Shaping a small helical binder for a cupin

A tryptophan sits on one strand of the target, a cupin from an unclassified Catenulispora, and its broad ring is a meeting place for side chains from several parts of the binder. That binder is a 68-residue miniprotein with three helices and a short tail. All structures and binding effects here are computed predictions, and none has been measured.

Target sequence: MSYPPPRYLADRGEASATFRTVATDPELAIGDRSRVSLLSTGATTDGLYGLYRWDLLPAAPEPTPANTGHYHRTFSEAFYILDGTVALYDGTTWREATPGDYLFVPPGGIHSFANPSGAPASMLVLFAPGAPREPYFEELAAIRAEGRELSPGEWDELYARHDQYRA

Starting binder: SDEEEELREMLEEMEKELNKDMKKASKEDAIKLFAKFYKELLEMQNETDSPAFKKIFNEFMGKYSDNI

Predicted starting complex, target first:
């Protein structure tokens, strides 16, 4: 198997890397429970991948429609635990995951997560290829900030616009 | 089965009691109550050999997941 066709065609390299310190504030707050740092997006990677730090704060749960996990059709997803404890669902079992634990979810893979521990946790979330997840995260953030309550059908319509399907 | 329905009824009652206690509690105490409840569900899920019971536990825990 050979390497793919080149994406960079100029004769010399360039200074094009970007650096981000951990001190940079997350770009999004989704309710009281999540802070999201947009480390790399589908737009900035030209569709190659998206990579986010997800900070999971201790908070009382917000009610949502009954949810036995969800899946995606156009991208894979992976979770790598950085700090604390995150509950991860793999379609059959909820597991407590701790730093260094990893979950890979292919397209069609049922999954979910939560932080029920009462303490802060954090993880990396990877999408490959780099799906346009930011509009979805922004809609979630807006819904929570505005205190809107969506019907189950309205949730399903929102999910489907963003390649998300309840299991 | 009768056993599956009994389990669902037990979990629903535990949830009802949790919600009552959380509404009366401070924000900090509500977080602790929920953490204890969820840990109990995880322990029961891990202790059962029944796929049917495990599925019921998974459904109850999934109500409290994030939407991504």
């Amino acid at each position: 198997m050979s390497y793919p066709p080149p994406r960079y065609l100029a004769d010399r390299g360039e200074a094009s890397a970007t650096f981000r310190t951990v001190a940079t504030d997350p770009e999004l707050a989704i309710g009281d429970r999540s802070r999201v740092s947009l480390l790399s997006t589908g737009a900035t990677t030209d569709g190659l991948y998206g990579l986010y730090r997800w900070d999971l704060l201790p908070a009382a749960p917000e009610p949502t429609p009954a949810n036995t996990g969800h899946y995606h059709r156009t991208f894979s997803e992976a979770f790598y635990i950085l700090d604390g404890t995150v509950a991860l669902y793999d379609g059959t079992t909820w597991r407590e995951a701790t730093p260094g634990d990893y979950l890979f979810v292919p397209p069609g893979g049922i999954h979910s997560f939560a932080n029920p521990s009462g303490a802060p946790a954090s993880m990396l979330v990877l999408f490959a290829p780099g799906a346009p997840r930011e509009p979805y995260f922004e809609e979630l953030a807006a819904i929570r900030a505005e205190g809107r309550e969506l019907s189950p059908g309205e949730w399903d319509e929102l999910y489907a616009r963003h390649d998300q399907y309840r299991a | 089965s009768d056993e599956e329905e009994e389990l669902r009824e037990m979990l629903e009652e535990m949830e009802k009691e949790l919600n009552k206690d959380m509404k009366k509690a401070s924000k900090e105490d509500a977080i602790k109550l929920f953490a204890k409840f969820y840990k109990e569900l995880l322990e029961m899920q891990n202790e059962t050999d029944s796929p049917a019971f495990k599925k019921i536990f998974n459904e109850f825990m999934g109500k409290y997941s994030d939407n991504i």

The tryptophan is the target's Trp94. The binder's second and third helices lie against it, while the tail reaches toward target Trp54, Phe113 and Phe137. Each candidate makes one or two replacements in the parent sequence, meaning the best binder so far, and is compared with it.

Predicted affinity after changing alanine 35 to aspartate turns out far lower. In the parent, this small second-helix side chain rests against target Ser117. The candidate cannot be placed reliably on the target, so its contacts are unknown, but a snug spot may have neither the room nor the water that a carboxylate needs. Alanine stays.

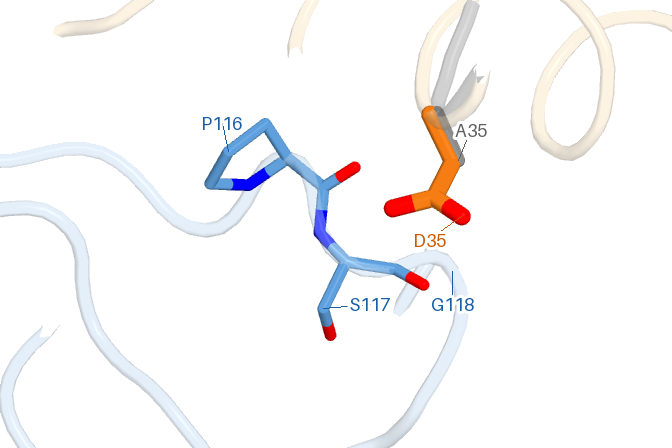
Alanine 35 to aspartate, laid onto the parent's pose near target Pro116, Ser117 and Gly118, with the old side chain gray, the new one orange and target residues blue. The close-ups each come from a single predicted structure, whose polar contacts are dashed; the text goes by what most predictions agree on, which may be fewer bonds.

With methionine 22 to lysine and isoleucine 68 to glutamine installed, the candidate is expected to be an inferior binder. Binder Met22 only grazes the target, and lysine finds no lasting partner. At the tail's tip, Ile68 nestles among target Trp54, Phe113 and Phe137 and hydrogen-bonds through its backbone to His70, whereas glutamine keeps only Phe113. A polar amide among aromatic rings seems the likelier cause, though neither replacement is tested alone. Both are dropped.

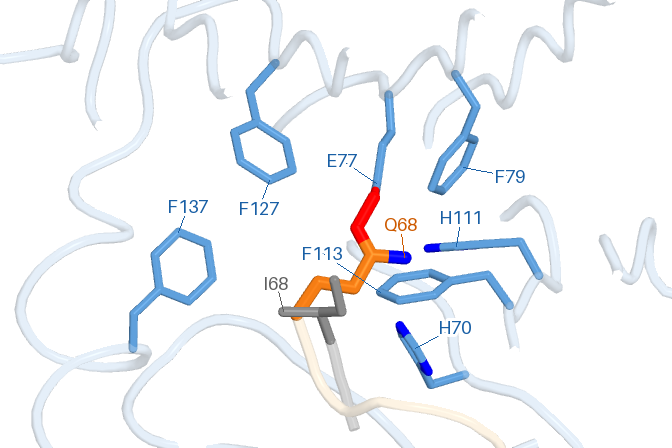
Isoleucine 68 to glutamine, with target residues including His70, Phe113 and Phe137.

Next comes lysine 63 to arginine, and relative to the parent sequence, modelled binding improves greatly. The lysine, on the third helix, just brushes target Thr64 and Asn67. Arginine lies against target Pro63, and its backbone hydrogen-bonds to that of Thr64. Nearby, binder Phe34 gains contact with target Ala60, and binder Tyr64 trades a backbone bond to target Arg33 for contact with Glu62. The binder may be settling more closely along this loop, although backbone bonds do not in themselves require arginine. This candidate becomes the parent.

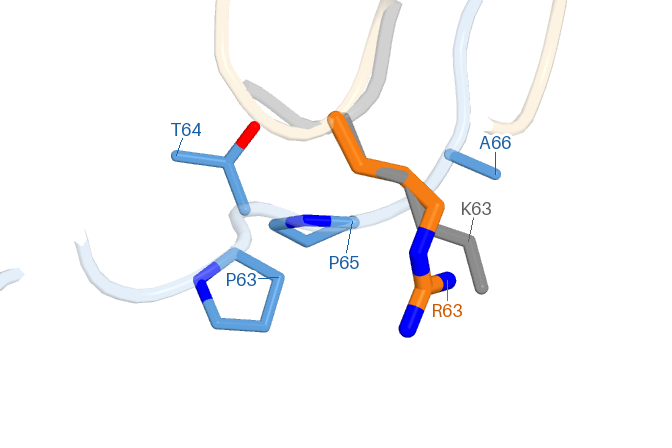
Lysine 63 to arginine, beside target Pro63, Thr64, Pro65 and Ala66.

With glycine 62 to lysine in place, the binder is predicted to hold the target about as well as before. Glycine makes little contact, while lysine stretches across target Thr68, Tyr89 and Trp94 and hydrogen-bonds to the Thr68 backbone. Binder Arg63, however, loses a bond to target Thr64. That loss and the cost of pinning down a flexible chain may cancel the gains. Glycine stays.

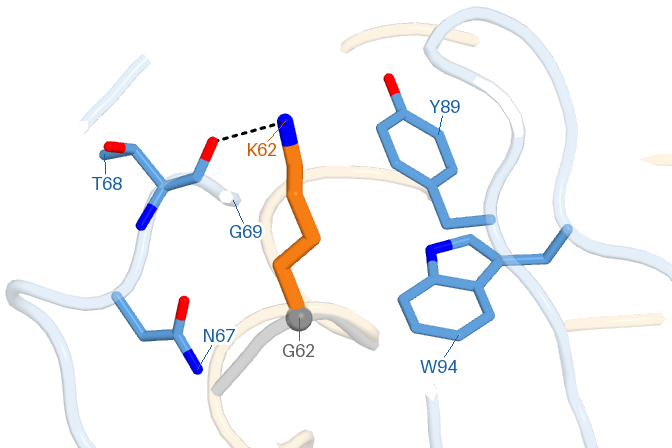
Glycine 62 to lysine, with target Asn67, Thr68, Tyr89 and Trp94.

The computed verdict on methionine 10 to glutamate together with tyrosine 38 to tryptophan is improved binding. Binder position 10 has no stable contact in either form. Binder Tyr38 touches target Ala87 and Pro116, and the larger tryptophan keeps both while reaching Trp94 and Ala114. The salt bridge from binder Lys27 to target Asp32 also returns. Fuller coverage of a nonpolar patch is a reasonable explanation, but the glutamate could contribute indirectly. Both replacements join the parent sequence.

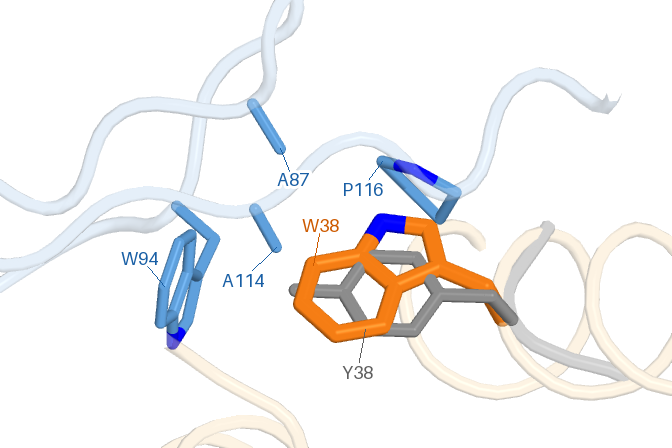
Tyrosine 38 to tryptophan, among target Ala87, Trp94, Ala114 and Pro116.

According to the model, isoleucine 31 to tyrosine decreases binding. Both side chains meet target Pro58, Ala59 and Gly118, and tyrosine even adds a hydrogen bond to the Pro58 backbone. But binder Lys27 loses its salt bridge, and binder Phe34 leaves target Ala60. The bulky ring may nudge its helix neighbors out of position, so the parent keeps isoleucine.

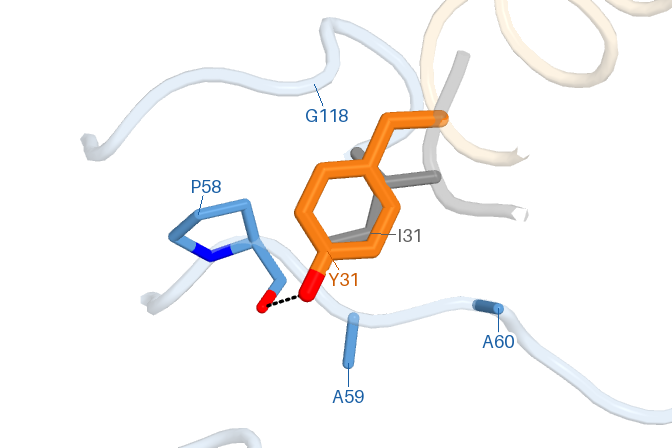
Isoleucine 31 to tyrosine, near target Pro58, Ala59, Ala60 and Gly118.

Computed affinity following asparagine 19 to tyrosine and methionine 61 to leucine comes out lower. Binder Asn19 hardly reaches the target, whereas tyrosine leans on target Glu62 and Pro63 and bonds to the Pro61 backbone. Leucine touches target Trp94, as methionine does. Elsewhere the binder loses the Lys27 salt bridge, the contact of Trp38 with target Ala114 and the bond from its Asn67 to target Ser112. These losses may outweigh the gains, and neither replacement is kept.

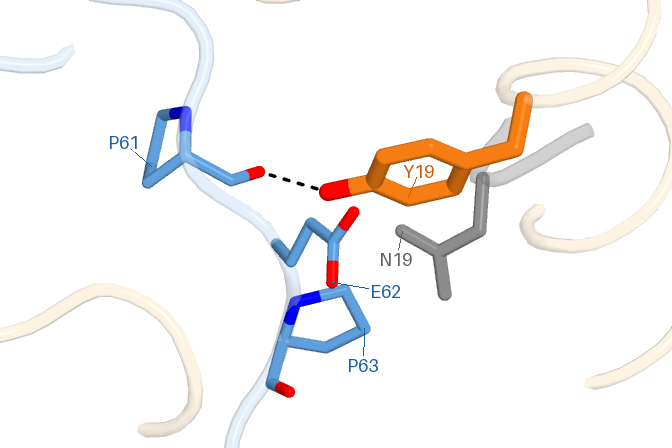
Asparagine 19 to tyrosine, alongside target Pro61, Glu62 and Pro63.

With lysine 39 to arginine installed, the candidate is predicted to be a roughly equivalent binder. Either side chain forms a salt bridge with target Glu96, and the other contacts hold still. A positive charge in either shape seems to serve here. The parent retains lysine.

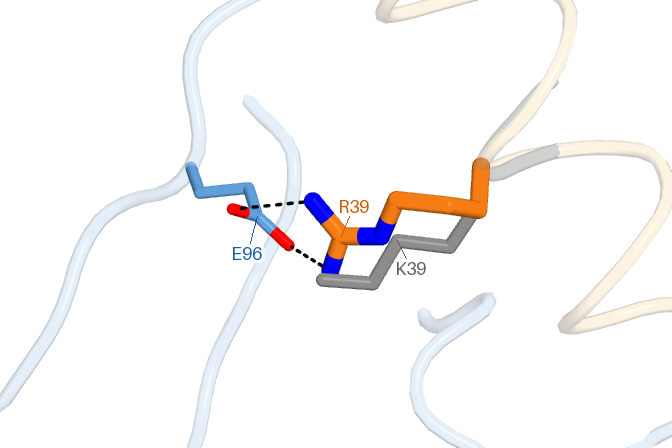
Lysine 39 to arginine, opposite target Glu96.

For methionine 61 to isoleucine with isoleucine 68 to leucine, modelled binding deteriorates sharply. Binder position 61 still meets target Trp94. At the tip, leucine keeps target Trp54, Phe113 and Phe137 but exchanges Val125 and Tyr136 for Phe127, and its backbone bonding moves from His72 and His111 to His70. Binder Asn67 also loses its bonds to target Ser112 and Gln164. Moving a side-chain branch may reseat the tail, though isoleucine at 61 could also suit the helix less well. Both are discarded.

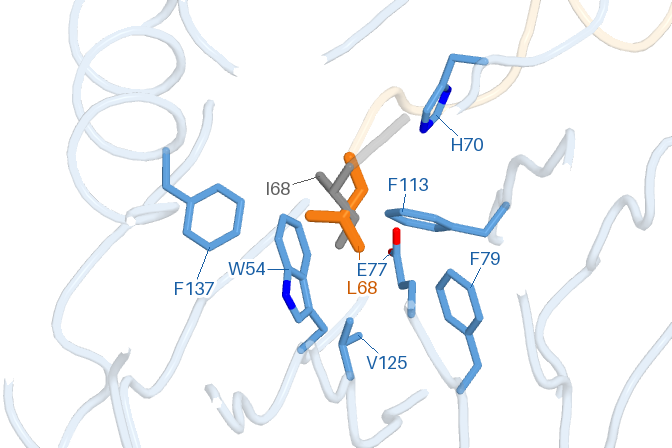
Isoleucine 68 to leucine, with target residues including Trp54, His70, Phe113, Val125 and Phe137.

With asparagine 19 to aspartate and glutamate 59 to isoleucine in place, the binder is expected to bind less well. Both original residues are marginal to the interface. Isoleucine picks up target Thr68, but aspartate brings a negative charge close to target Glu62, and binder Trp38 and Gln45 lose some packing. Charge repulsion is a plausible contributor, and the parent stands.

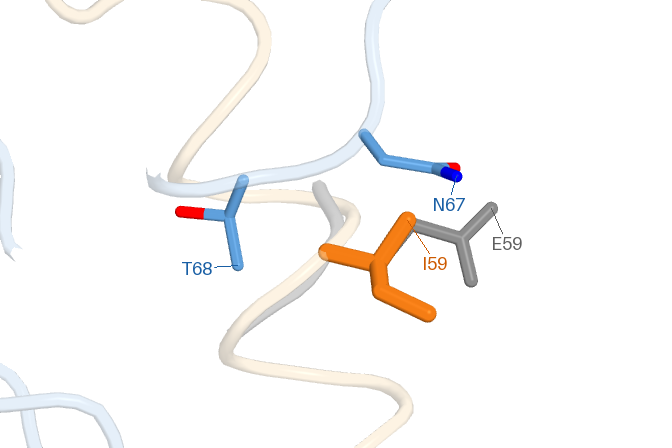
Glutamate 59 to isoleucine, beside target Asn67 and Thr68.

The predicted verdict on isoleucine 31 to alanine plus arginine 63 to lysine is weaker binding. Alanine only skims the patch around target Pro58 and Gly118 that isoleucine covers, and the binder's Lys27 salt bridge disappears. Lysine keeps arginine's contacts with target Pro63 and Thr64, so those contacts alone cannot explain arginine's earlier advantage. Either replacement may be costly here, and neither goes forward.

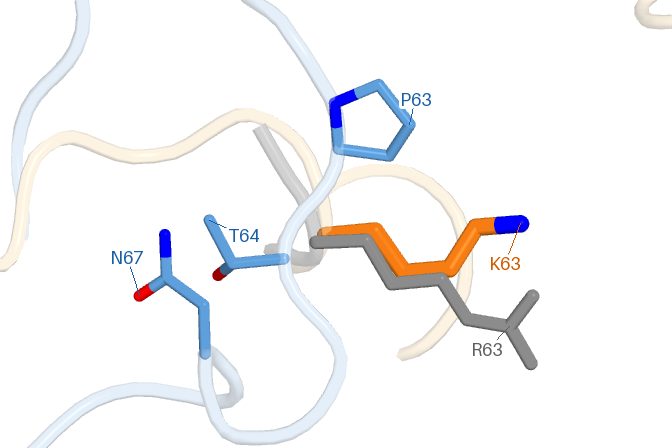
Arginine 63 to lysine, near target Pro63, Thr64 and Asn67.

In the model, methionine 22 to alanine leaves binding essentially unaffected. Methionine makes only glancing contact with target Ala60 and Pro61, while alanine sits against Pro61. Binder Leu18, Asn19 and Ala30 gain contacts along the same loop, as Phe34 and Arg63 give some up. This looks like an even exchange, and methionine remains.

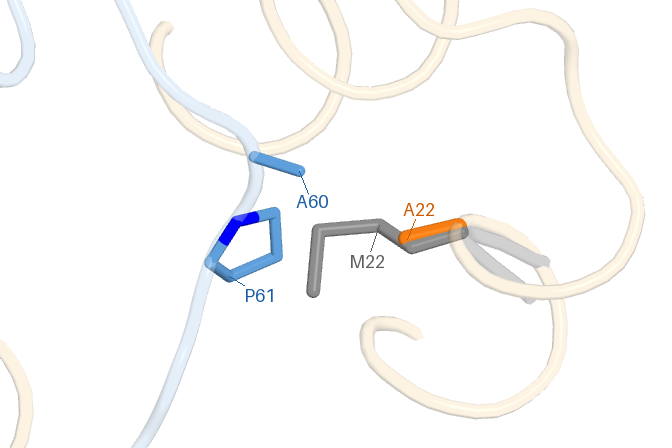
Methionine 22 to alanine, next to target Ala60 and Pro61.

Modelled affinity after asparagine 19 to glutamate and tyrosine 64 to phenylalanine turns out lower. Glutamate finds no consistent partner. Binder Tyr64 lies along target Pro61, Glu62 and Pro63, but phenylalanine keeps only Pro61, and binder Phe34 and Trp38 lose contacts too. The hydroxyl may help position the ring, although the glutamate could share the responsibility. The parent is unchanged.

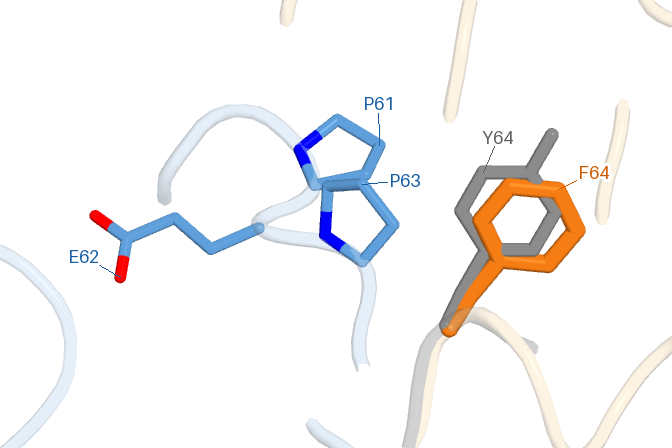
Tyrosine 64 to phenylalanine, with target Pro61, Glu62 and Pro63.

Carrying asparagine 58 to glutamine and aspartate 66 to alanine, the candidate is predicted to be a poorer binder. Glutamine preserves the contacts with target Tyr89, Thr92 and Trp94 and adds a backbone bond to Trp94. Alanine preserves the tail's backbone bonds to target Ser112 and Phe113, but cannot form aspartate's salt bridge with Arg33. That missing charge pair is the natural suspect, though binder Lys27, Trp38 and Lys54 also lose contacts. Neither replacement is adopted.

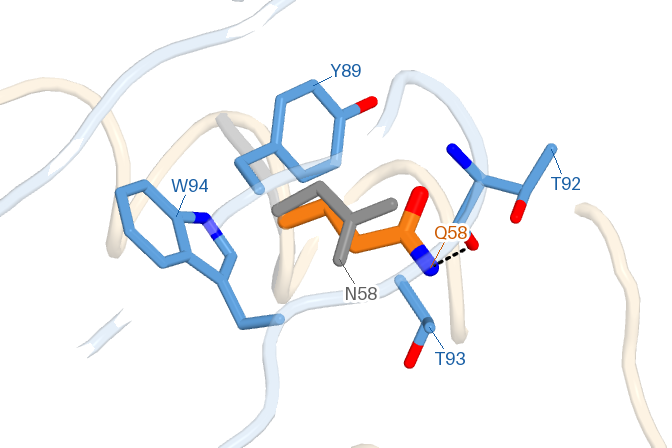
Asparagine 58 to glutamine, among target Tyr89, Thr92, Thr93 and Trp94.

For isoleucine 31 to phenylalanine with asparagine 67 to threonine, computed binding deteriorates relative to the parent. Phenylalanine adds contact with target Ala60, while binder Lys27 and Phe34 suffer the same losses as with tyrosine at 31. Binder Asn67 uses its side chain to hydrogen-bond with His70, Ser112 and the target's own Asn67, and the shorter threonine makes none of these bonds. Both crowding and lost polar contacts may matter, and the pair is set aside.

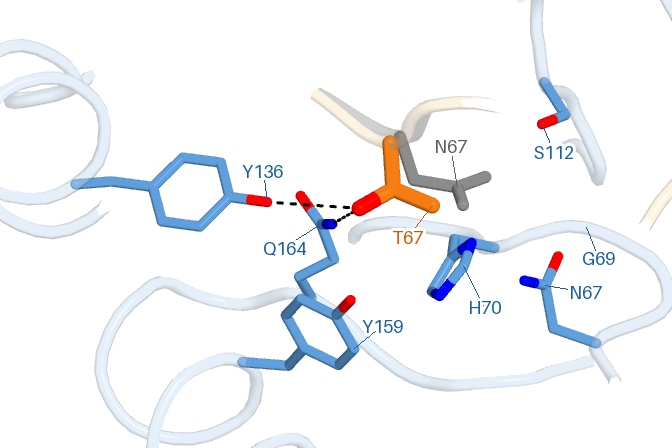
Binder asparagine 67 to threonine, with target residues including Asn67, His70, Ser112, Tyr136 and Gln164.

With serine 65 to aspartate and asparagine 67 to aspartate in place, the binder is expected to hold the target more weakly. Binder Asp65 keeps serine's partners, target Asn67, Trp94 and Ser112. Binder Asp67 still bonds to target His70, but shifts toward Phe113 and lies near the negative Glu77. Repulsion there, or the run of three aspartates now in the tail, may be the trouble. The parent keeps both original residues.

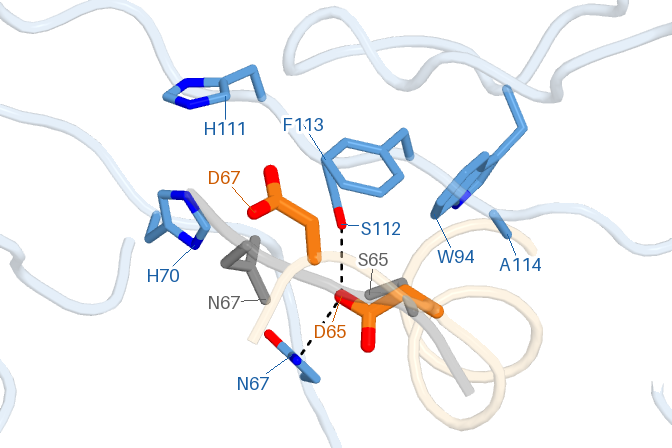
Binder serine 65 and asparagine 67 each to aspartate, with target residues including Asn67, His70, Trp94, Ser112 and Phe113.

The modelled verdict on lysine 54 to proline with serine 65 to valine is much weaker binding. Proline gives up lysine's hydrogen bond and packing with target Thr93 and, lacking a backbone amide hydrogen, may disturb the third helix. Valine adds contact with target Ala114 but has no hydroxyl to bond with Ser112. The two effects cannot be separated, and neither replacement is retained.

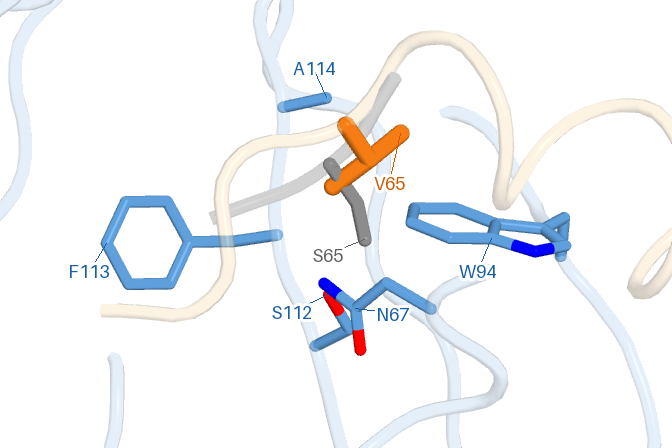
Serine 65 to valine, near target Asn67, Trp94, Ser112, Phe113 and Ala114.

The best design overall carries lysine 63 to arginine, methionine 10 to glutamate and tyrosine 38 to tryptophan. It is predicted to bind far better than the starting binder, and its interface is modelled with confidence.

Final binder: SDEEEELREELEEMEKELNKDMKKASKEDAIKLFAKFWKELLEMQNETDSPAFKKIFNEFMGRYSDNI

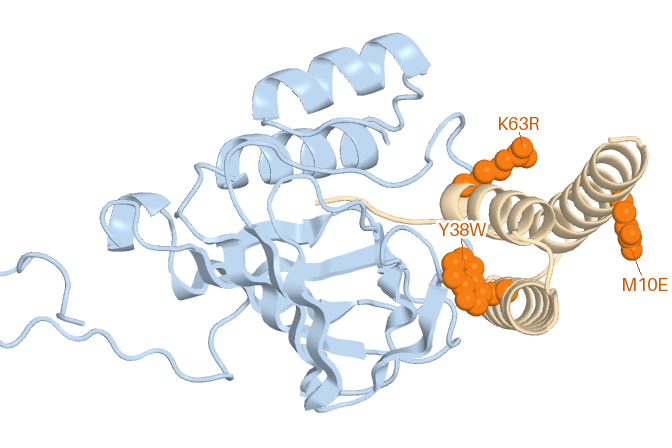
The final complex, with the target pale blue, the binder pale orange and the side chains that differ from the start as orange spheres.

The predictions favor a binder that surrounds target Trp94, here with Trp38, Leu42, Gln45, Asn58, Met61 and Ser65, and follows the target loop from Pro58 to Thr64 with Ile31, Phe34, Arg63 and Tyr64. Arginine at binder position 63 has the clearest support, while the case for tryptophan at 38 rests on a paired replacement. Position 31 appears to suit a medium, branched hydrophobe better than an aromatic ring, and 35 favors alanine strongly over aspartate. Either lysine or arginine serves at 39 opposite target Glu96, and binder Lys27 and Asp66 supply matching charges for target Asp32 and Arg33.

In the binder's tail, where all the evidence comes from paired replacements, the predictions favor neutral hydrogen-bonding side chains at 65 and 67, an acid at 66 and isoleucine at 68 in the aromatic pocket. With the same caution, they argue against acids near target Glu62 or Glu77 and against proline at binder position 54. Added contacts alone are a poor guide to predicted binding, especially when they displace ones the binder already makes.